# Minibinder interface with a bacterial VOC family protein

A lone tryptophan sits in a loop of the target, a bacterial VOC family protein, beside a stretch of strands bearing both hydrophobic and polar side chains. A 73-residue minibinder starts with its fourth helix laid across this surface.

Target sequence: MPQDAILVVDGRTLGAVRRLRAAAAPATIKGIQQPSRAEYSVELGAFSVSLAVKDIQASATFYESLGFTKHGGDIAQNRLILKNGETVLGLFQGMFERNSLTFNPGWDQNAGPLETFTDVRDLQRQLRASGADFLAEADEETTGPASFVVVDPDGNPVIVDQHV

Starting binder: MTPREEFFEALVRDIKETFGIEDDEEARALAKSFANSLSLTDDMARATARNPKAMEVRMQKLGGFLIMEDLKQ

A model of the two together, with the target as the first chain:
């Protein structure tokens, strides 16, 4: 069975699923037969890593030696957001036990909106069909903001958190 | 209290303990901002209260939320 059979059959009607058009606006590109990359992409948006740390001051010193700088948070409140270029780390002490990955469909790395993205519920359906292990699921009867959490094969939490 | 209100009060408590925030008004403002982002139902709140993994997931989602709120500025 074709991997995209479900999505392709309902591609134009898959709720919030949208494709990034080439540089020209969608109305300018007849669109369909452009290079295949756009047909196969999943667009996850922004990416960050949240680290469960035991000593946030020691961790901050370490990541600063790797060129990270403080972007936000408050170390006195056991949380710190660090950036190095487009790389974003959150340090959190005493908040959770496992490090996690977060993706934000519909946002770029500065939380600015994107013109196209893969809706979180469509991605959830794809992952469910693949047998992924969910810790939390989006309500598929809704549109707009929603999230799910899966675990990868090694038990690492992966959060997909859509705010648009 | 409803399940959503219980979820909110638990979240306020977790924020105060985790971040060392003594000001109740400050902790509640953060909790409210995060809770508004969740579109939480009573059924979801009830399920979270019964499941220890769901409680950890709530705090992990809060972490991600805080990162992105900071990036907006």
């Amino acid at each position: 069975m074709p991997q995209d059979a479900i999505l392709v059959v309902d591609g134009r009607t898959l709720g919030a699923v949208r494709r990034l058009r080439a540089a020209a606006a969608p109305a300018t590109i007849k669109g369909i037969q452009q290079p295949s990359r756009a047909e196969y992409s999943v667009e996850l948006g922004a990416f960050s890593v949240s680290l469960a740390v035991k000593d946030i001051q020691a961790s901050a010193t370490f990541y600063e030696s790797l060129g990270f700088t403080k972007h936000g948070g408050d170390i006195a409140q056991n949380r710190l957001i660090l950036k190095n270029g487009e790389t974003v780390l959150g340090l959190f002490q005493g908040m959770f036990e496992r490090n996690s990955l977060t993706f934000n469909p519909g946002w770029d790395q500065n939380a600015g909106p994107l013109e196209t993205f893969t809706d979180v519920r469509d991605l959830q359906r794809q992952l469910r069909a693949s047998g992924a292990d969910f810790l939390a699921e989006a309500d598929e009867e809704t549109t707009g903001p929603a999230s799910f959490v899966v675990v990868d094969p090694d038990g690492n939490p992966v959060i997909v958190d859509q705010h648009v | 209290m409803t399940p959503r209100e219980e979820f909110f009060e638990a979240l306020v408590r977790d924020i105060k303990e985790t971040f060392g925030i003594e000001d109740d008004e400050e902790a509640r403002a953060l909790a409210k901002s995060f809770a508004n982002s969740l579109s939480l139902t009573d059924d979801m709140a009830r399920a979270t209260a019964r499941n220890p993994k769901a409680m950890e997931v709530r705090m992990q989602k809060l972490g991600g939320f805080l990162i992105m709120e900071d990036l907006k500025q």

All structures and effects described here are model predictions, and none has been checked by experiment. Each candidate is made from, and compared with, the baseline, meaning the best design up to that point.

## Helix 4 and neighbouring helix 1

When you put lysine 53 to tyrosine and methionine 68 to phenylalanine into the binder, predicted affinity falls sharply. In helix 4, Lys53 has no steady target contact, while Met68 nestles against the target's Asn104, Trp107 and Ala111. The candidate cannot be placed reliably. A rigid ring may fit poorly where flexible methionine does well, but either mutation could be responsible.

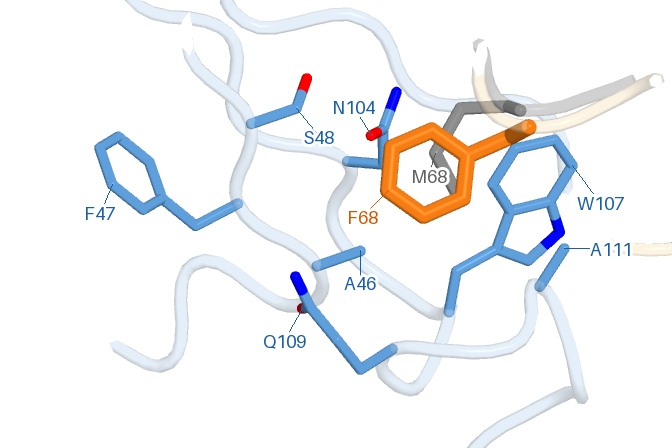
Methionine 68 to phenylalanine, with the old side chain in gray, the new in orange, and target residues including Asn104, Trp107 and Ala111 in blue. Here and below, any dashes link polar atoms that lie close in one sampled model; some don't hold up in repeat predictions, and the text doesn't count them.

Lysine 61 to glutamine, also in helix 4, is predicted to bind far more tightly, and it becomes the baseline. Both side chains hydrogen-bond to target Ser147 and touch Val149, so the visible differences lie elsewhere. The binder's loop residue Ser39 gains a backbone hydrogen bond with target Asp139, a hydrogen bond to Thr142 and contact with Ala146, while binder Glu56 and Gln60 give up some contacts. The shorter, neutral side chain may let the loop settle against the target.

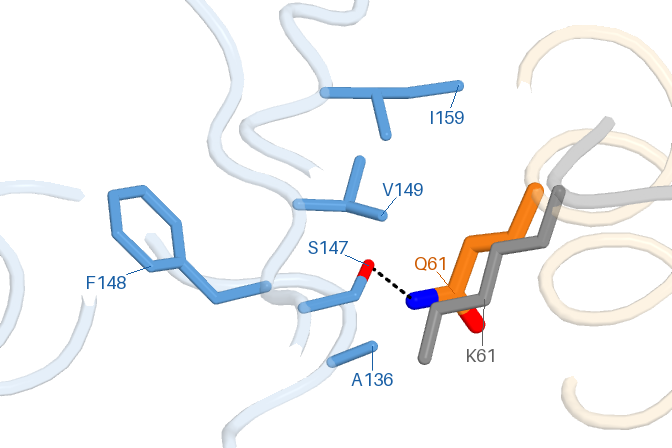
Lysine 61 to glutamine, beside target Ser147, Phe148 and Val149.

Methionine 68 to glutamine is binding-neutral in the model and is not kept. Contacts with target Ala46, Trp107 and Ala111 give way to hydrogen bonds with Ser48 and Asn104 and contact with His163. The new polar interactions appear to repay roughly what the hydrophobic ones provide.

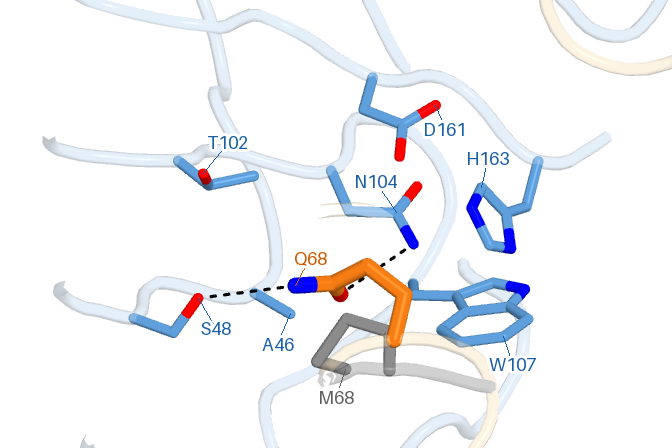
Methionine 68 to glutamine, among target Ser48, Asn104, Trp107 and His163.

In a word, the prediction for phenylalanine 19 to tyrosine with isoleucine 67 to valine is better, and both enter the baseline. In helix 1, Phe19 touches target Gln77, Arg79 and Met95, whereas Tyr19 lies against Phe92 and Met95. In helix 4, the smaller Val67 keeps target Ile81 and Phe92 but loses Ser48 and Gly90. This pair alone cannot show which mutation helps.

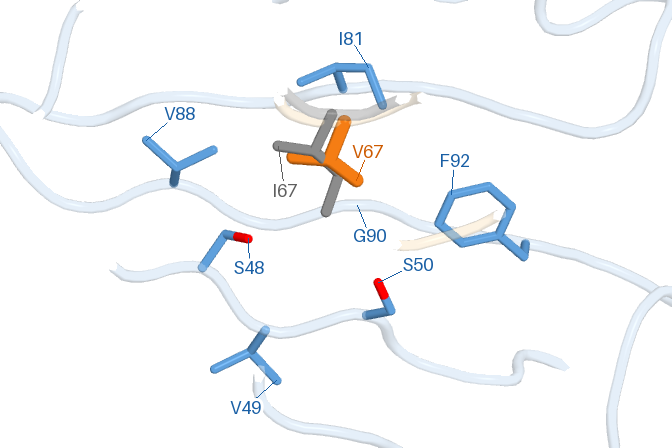
Isoleucine 67 to valine, facing target Ser48, Ile81, Gly90 and Phe92.

For glutamine 61 to histidine with leucine 66 to glutamine, computed binding is much lower. In the baseline, Gln61 hydrogen-bonds to target Ser147 and Leu66 leans on target Arg79. The model finds no dependable arrangement for the candidate, so the damage cannot be traced to either helix 4 position.

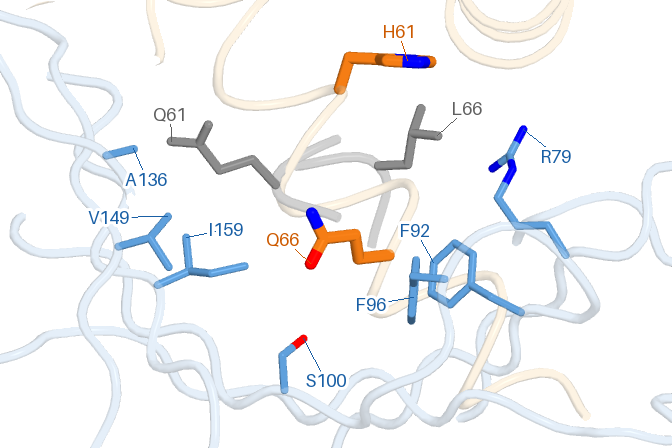
Glutamine 61 to histidine and leucine 66 to glutamine, overlaid on the baseline pose near target Arg79, Phe92 and Val149.

For glutamate 26 to aspartate with leucine 71 to glutamine, the model expects binding to fall steeply. Position 26, in helix 2, loses only a glancing contact with target Gln77. Near the end of helix 4, Leu71 rests on target Lys83 and Val88, while Gln71 hydrogen-bonds to Lys83 and leaves Val88 for Asn110 and Ala111. Lost hydrophobic contact is a plausible cause, though it is not isolated.

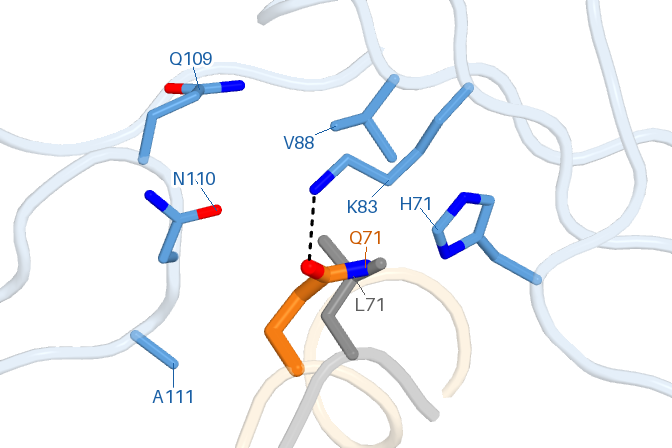
Leucine 71 to glutamine, with target Lys83, Val88, Asn110 and Ala111.

When you put valine 67 to isoleucine into the binder, predicted affinity holds, and Val67 stays. Isoleucine regains target Ser48 and Gly90 to no evident benefit. Because this reversal is neutral, the earlier paired gain probably comes from binder Tyr19.

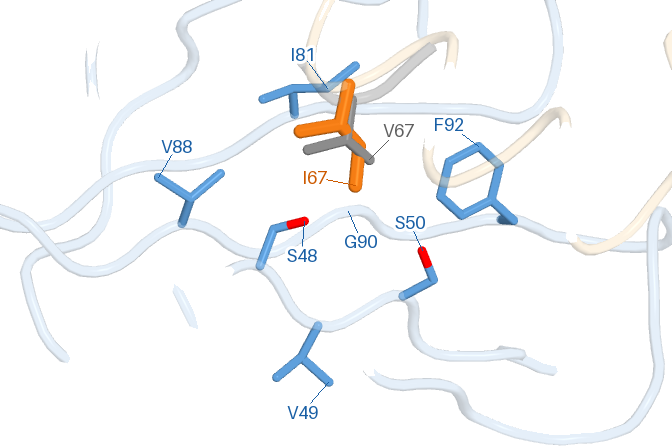
Valine 67 to isoleucine, facing target Ser48, Ile81, Gly90 and Phe92.

## Helix 3, its preceding loop and central helix 4

Methionine 44 to glutamate is predicted to bind more loosely than the baseline. Met44, in helix 3, touches target Ala138, but glutamate finds no lasting partner. Target Glu137 and Asp139 flank that alanine, so an added negative charge is likely to be repelled.

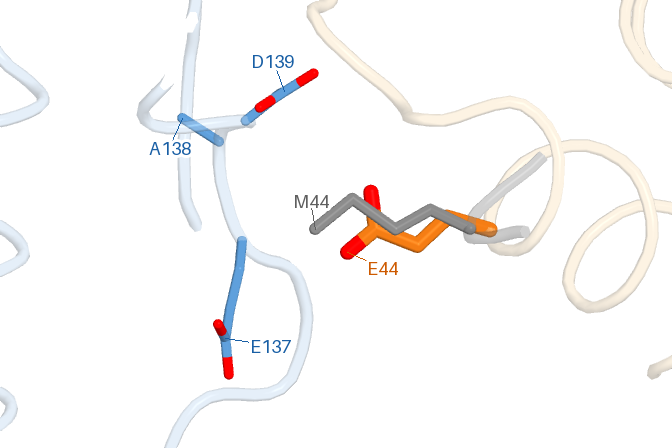
Methionine 44 to glutamate, near target Glu137, Ala138 and Asp139.

Glycine 64 to proline with leucine 66 to histidine is a large loss for predicted binding. Baseline Gly64 grazes target Ser50 and Thr102, and Leu66 meets target Arg79. The candidate's placement is uncertain. Proline lacks the backbone amide hydrogen that a helix relies on and may distort helix 4, although the histidine could also contribute.

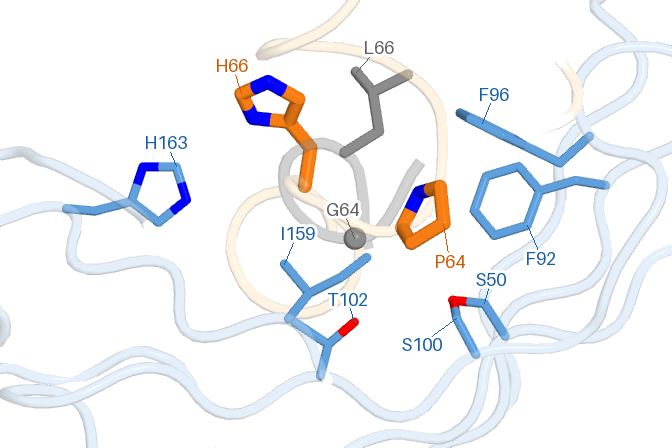
Glycine 64 to proline and leucine 66 to histidine, with target Ser50, Phe92 and Thr102.

Summed up in a word, the forecast for serine 39 to glycine with methionine 44 to serine is neutral, and neither is kept. Gly39 retains the backbone bond with target Asp139 but loses Thr142 and Ala146. Binder Ser44 and Thr41 form new hydrogen bonds to Asp139, which may compensate.

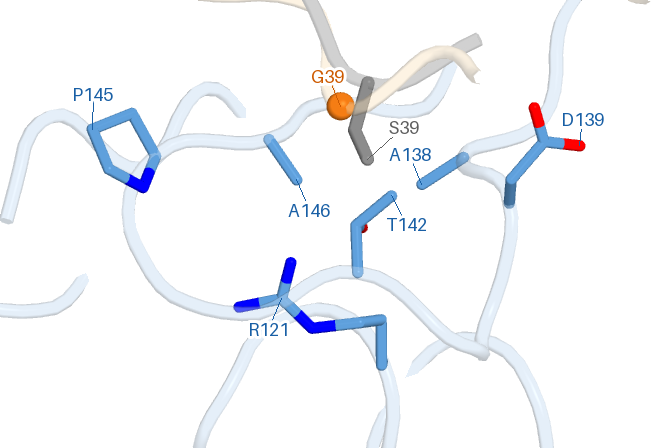
Serine 39 to glycine, beside target Asp139, Thr142 and Ala146.

For serine 39 to glycine with valine 67 to isoleucine, modelled binding is far lower. This time Gly39 loses the bonds to both target Asp139 and Thr142 and only brushes Pro145 and Ala146. Ile67 makes the same contacts as when it is tried alone. That points to the glycine, whose flexibility may loosen the loop when binder Ser44 is not there to support it.

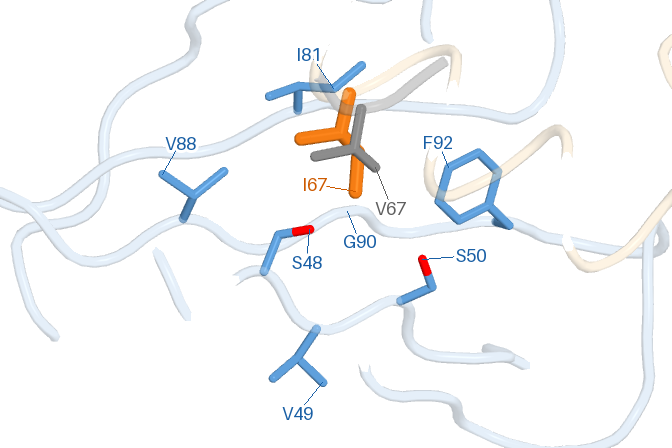
Valine 67 to isoleucine, with target Ser48, Ile81, Val88 and Phe92.

## Along helix 4 and across to helix 1

For phenylalanine 65 to leucine with leucine 71 to glutamate, the model expects binding to drop heavily. Baseline Phe65 contacts target His163, and Leu71 covers target Lys83 and Val88. No trustworthy complex emerges for the candidate. Losing the ring or placing a charge beside Val88 could each be costly.

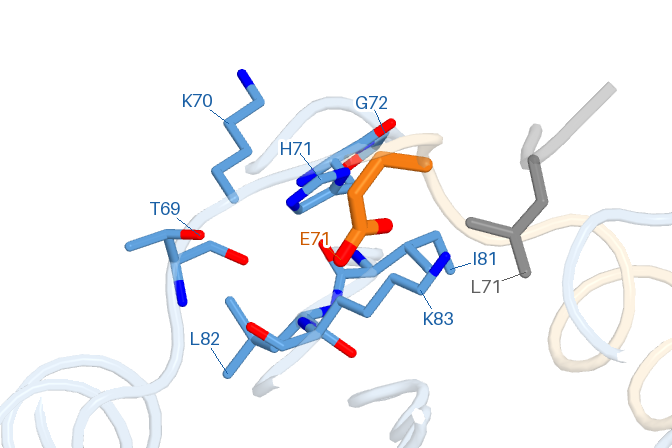
Leucine 71 to glutamate, overlaid on the baseline pose near target His71, Ile81 and Lys83.

When you put methionine 59 to proline into the binder, predicted affinity plunges. Met59 only skims target Met95 and Phe96, yet the candidate has no reliable binding geometry. Disruption of helix 4 is a likelier explanation than the loss of such light contact.

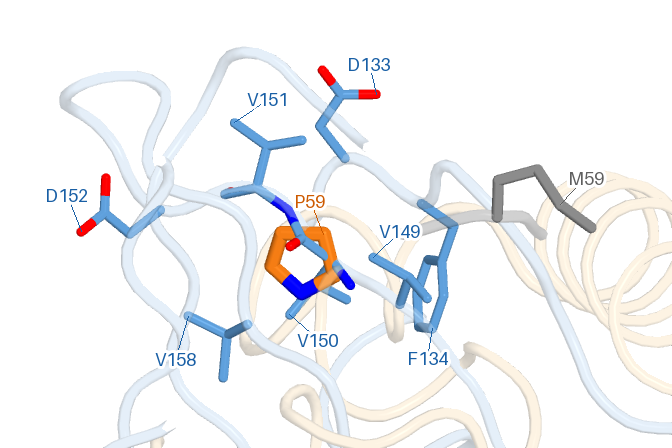
Methionine 59 to proline, overlaid on the baseline pose near target Phe134, Val149 and Val151.

Leucine 66 to alanine with leucine 71 to valine is expected to bind far more loosely than the baseline. Both mutations shorten hydrophobic side chains, one reaching target Arg79 and the other Lys83 and Val88. The model cannot settle on a placement. Reach may matter as well as hydrophobicity at one or both positions.

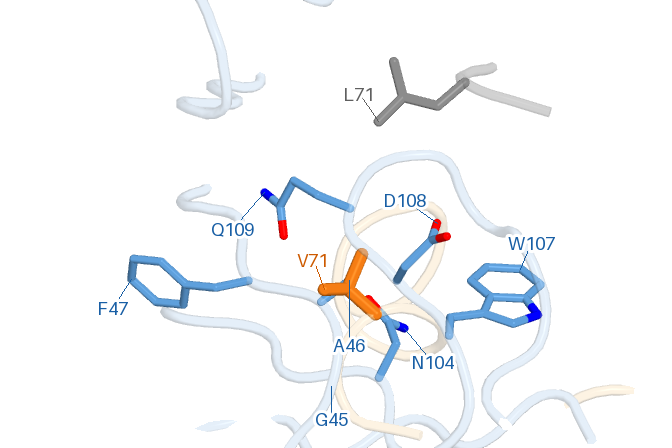
Leucine 71 to valine, overlaid on the baseline pose near target Ala46, Asn104 and Trp107.

Tyrosine 19 to phenylalanine with glutamine 60 to leucine is a major loss for computed binding. Phe19 returns to target Gln77 and Arg79, keeping Met95 but leaving Phe92. Leu60 still touches target Phe96 and adds Pro157, but cannot make glutamine's hydrogen bonds to Ser100 and the Arg98 backbone. Both mutations plausibly contribute.

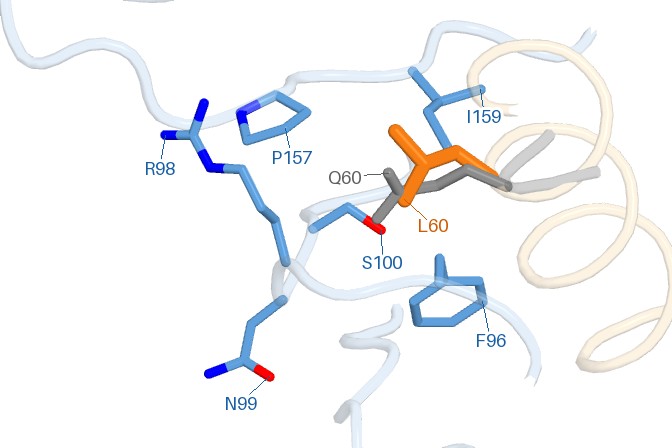
Glutamine 60 to leucine, among target Phe96, Arg98, Ser100 and Pro157.

In short, the prediction for glycine 64 to arginine is much worse. Glycine lies close over target Ser50 and Thr102, and with arginine there the model gives no convincing complex. There is probably too little room between helix and strands for a long, charged side chain.

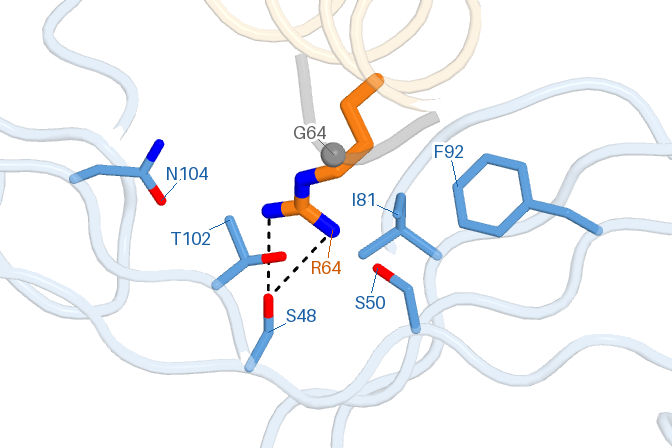
Glycine 64 to arginine, facing target Ser48, Ser50, Phe92 and Thr102.

For valine 57 to isoleucine with leucine 66 to tyrosine, predicted binding is lower. Ile57 keeps valine's contacts with target Leu135 and Val149, and Tyr66 stays against target Arg79 while adding a hydrogen bond to it. Binder Gln61 loses touch with Val149, but the contacts do not clearly explain the decline.

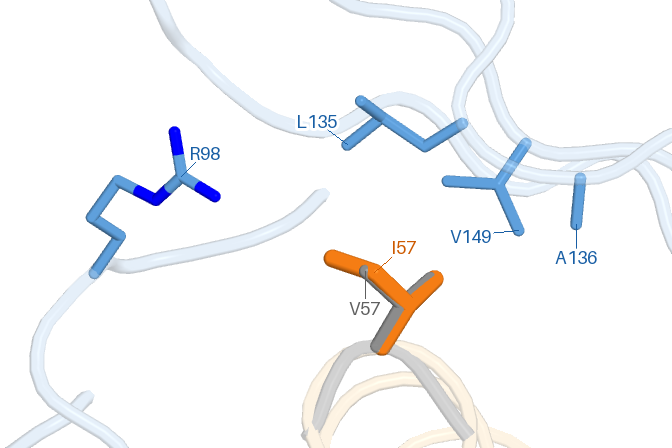
Valine 57 to isoleucine, beside target Leu135, Ala136 and Val149.

## The whole interface

The best design carries lysine 61 to glutamine, phenylalanine 19 to tyrosine and isoleucine 67 to valine. It is predicted to bind far better than the starting binder, with a confidently modelled interface.

Final binder: MTPREEFFEALVRDIKETYGIEDDEEARALAKSFANSLSLTDDMARATARNPKAMEVRMQQLGGFLVMEDLKQ

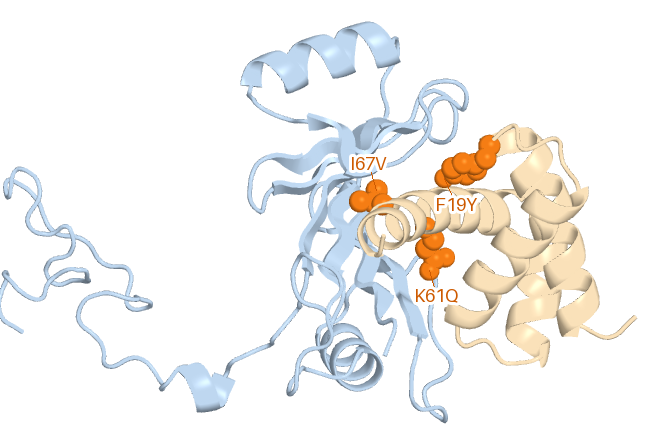
The final complex, with the target in pale blue, the binder in pale orange and the side chains that differ from the start as orange spheres.

The predictions favor an unbroken helix 4 that combines neutral hydrogen bonding with hydrophobic contact. On the binder, that means glutamine at 61 for target Ser147, probably glutamine at 60 for target Arg98 and Ser100, and glycine at 64 where space appears tight. Valine or isoleucine serves at 67, over target Ile81 and Phe92. Position 68 accepts methionine against target Trp107 or glutamine bonded to Ser48 and Asn104. Leucine remains the safest choice at 66 and 71, although replacements there appear only in pairs.

Beyond that helix, the model favors tyrosine at binder position 19, against target Phe92 and Met95, and serine at 39 to tie the loop to target Asp139 and Thr142. It disfavors proline within helix 4, a bulky charged residue at 64, a negative charge at 44, and glycine at 39 without compensating hydrogen bonds nearby.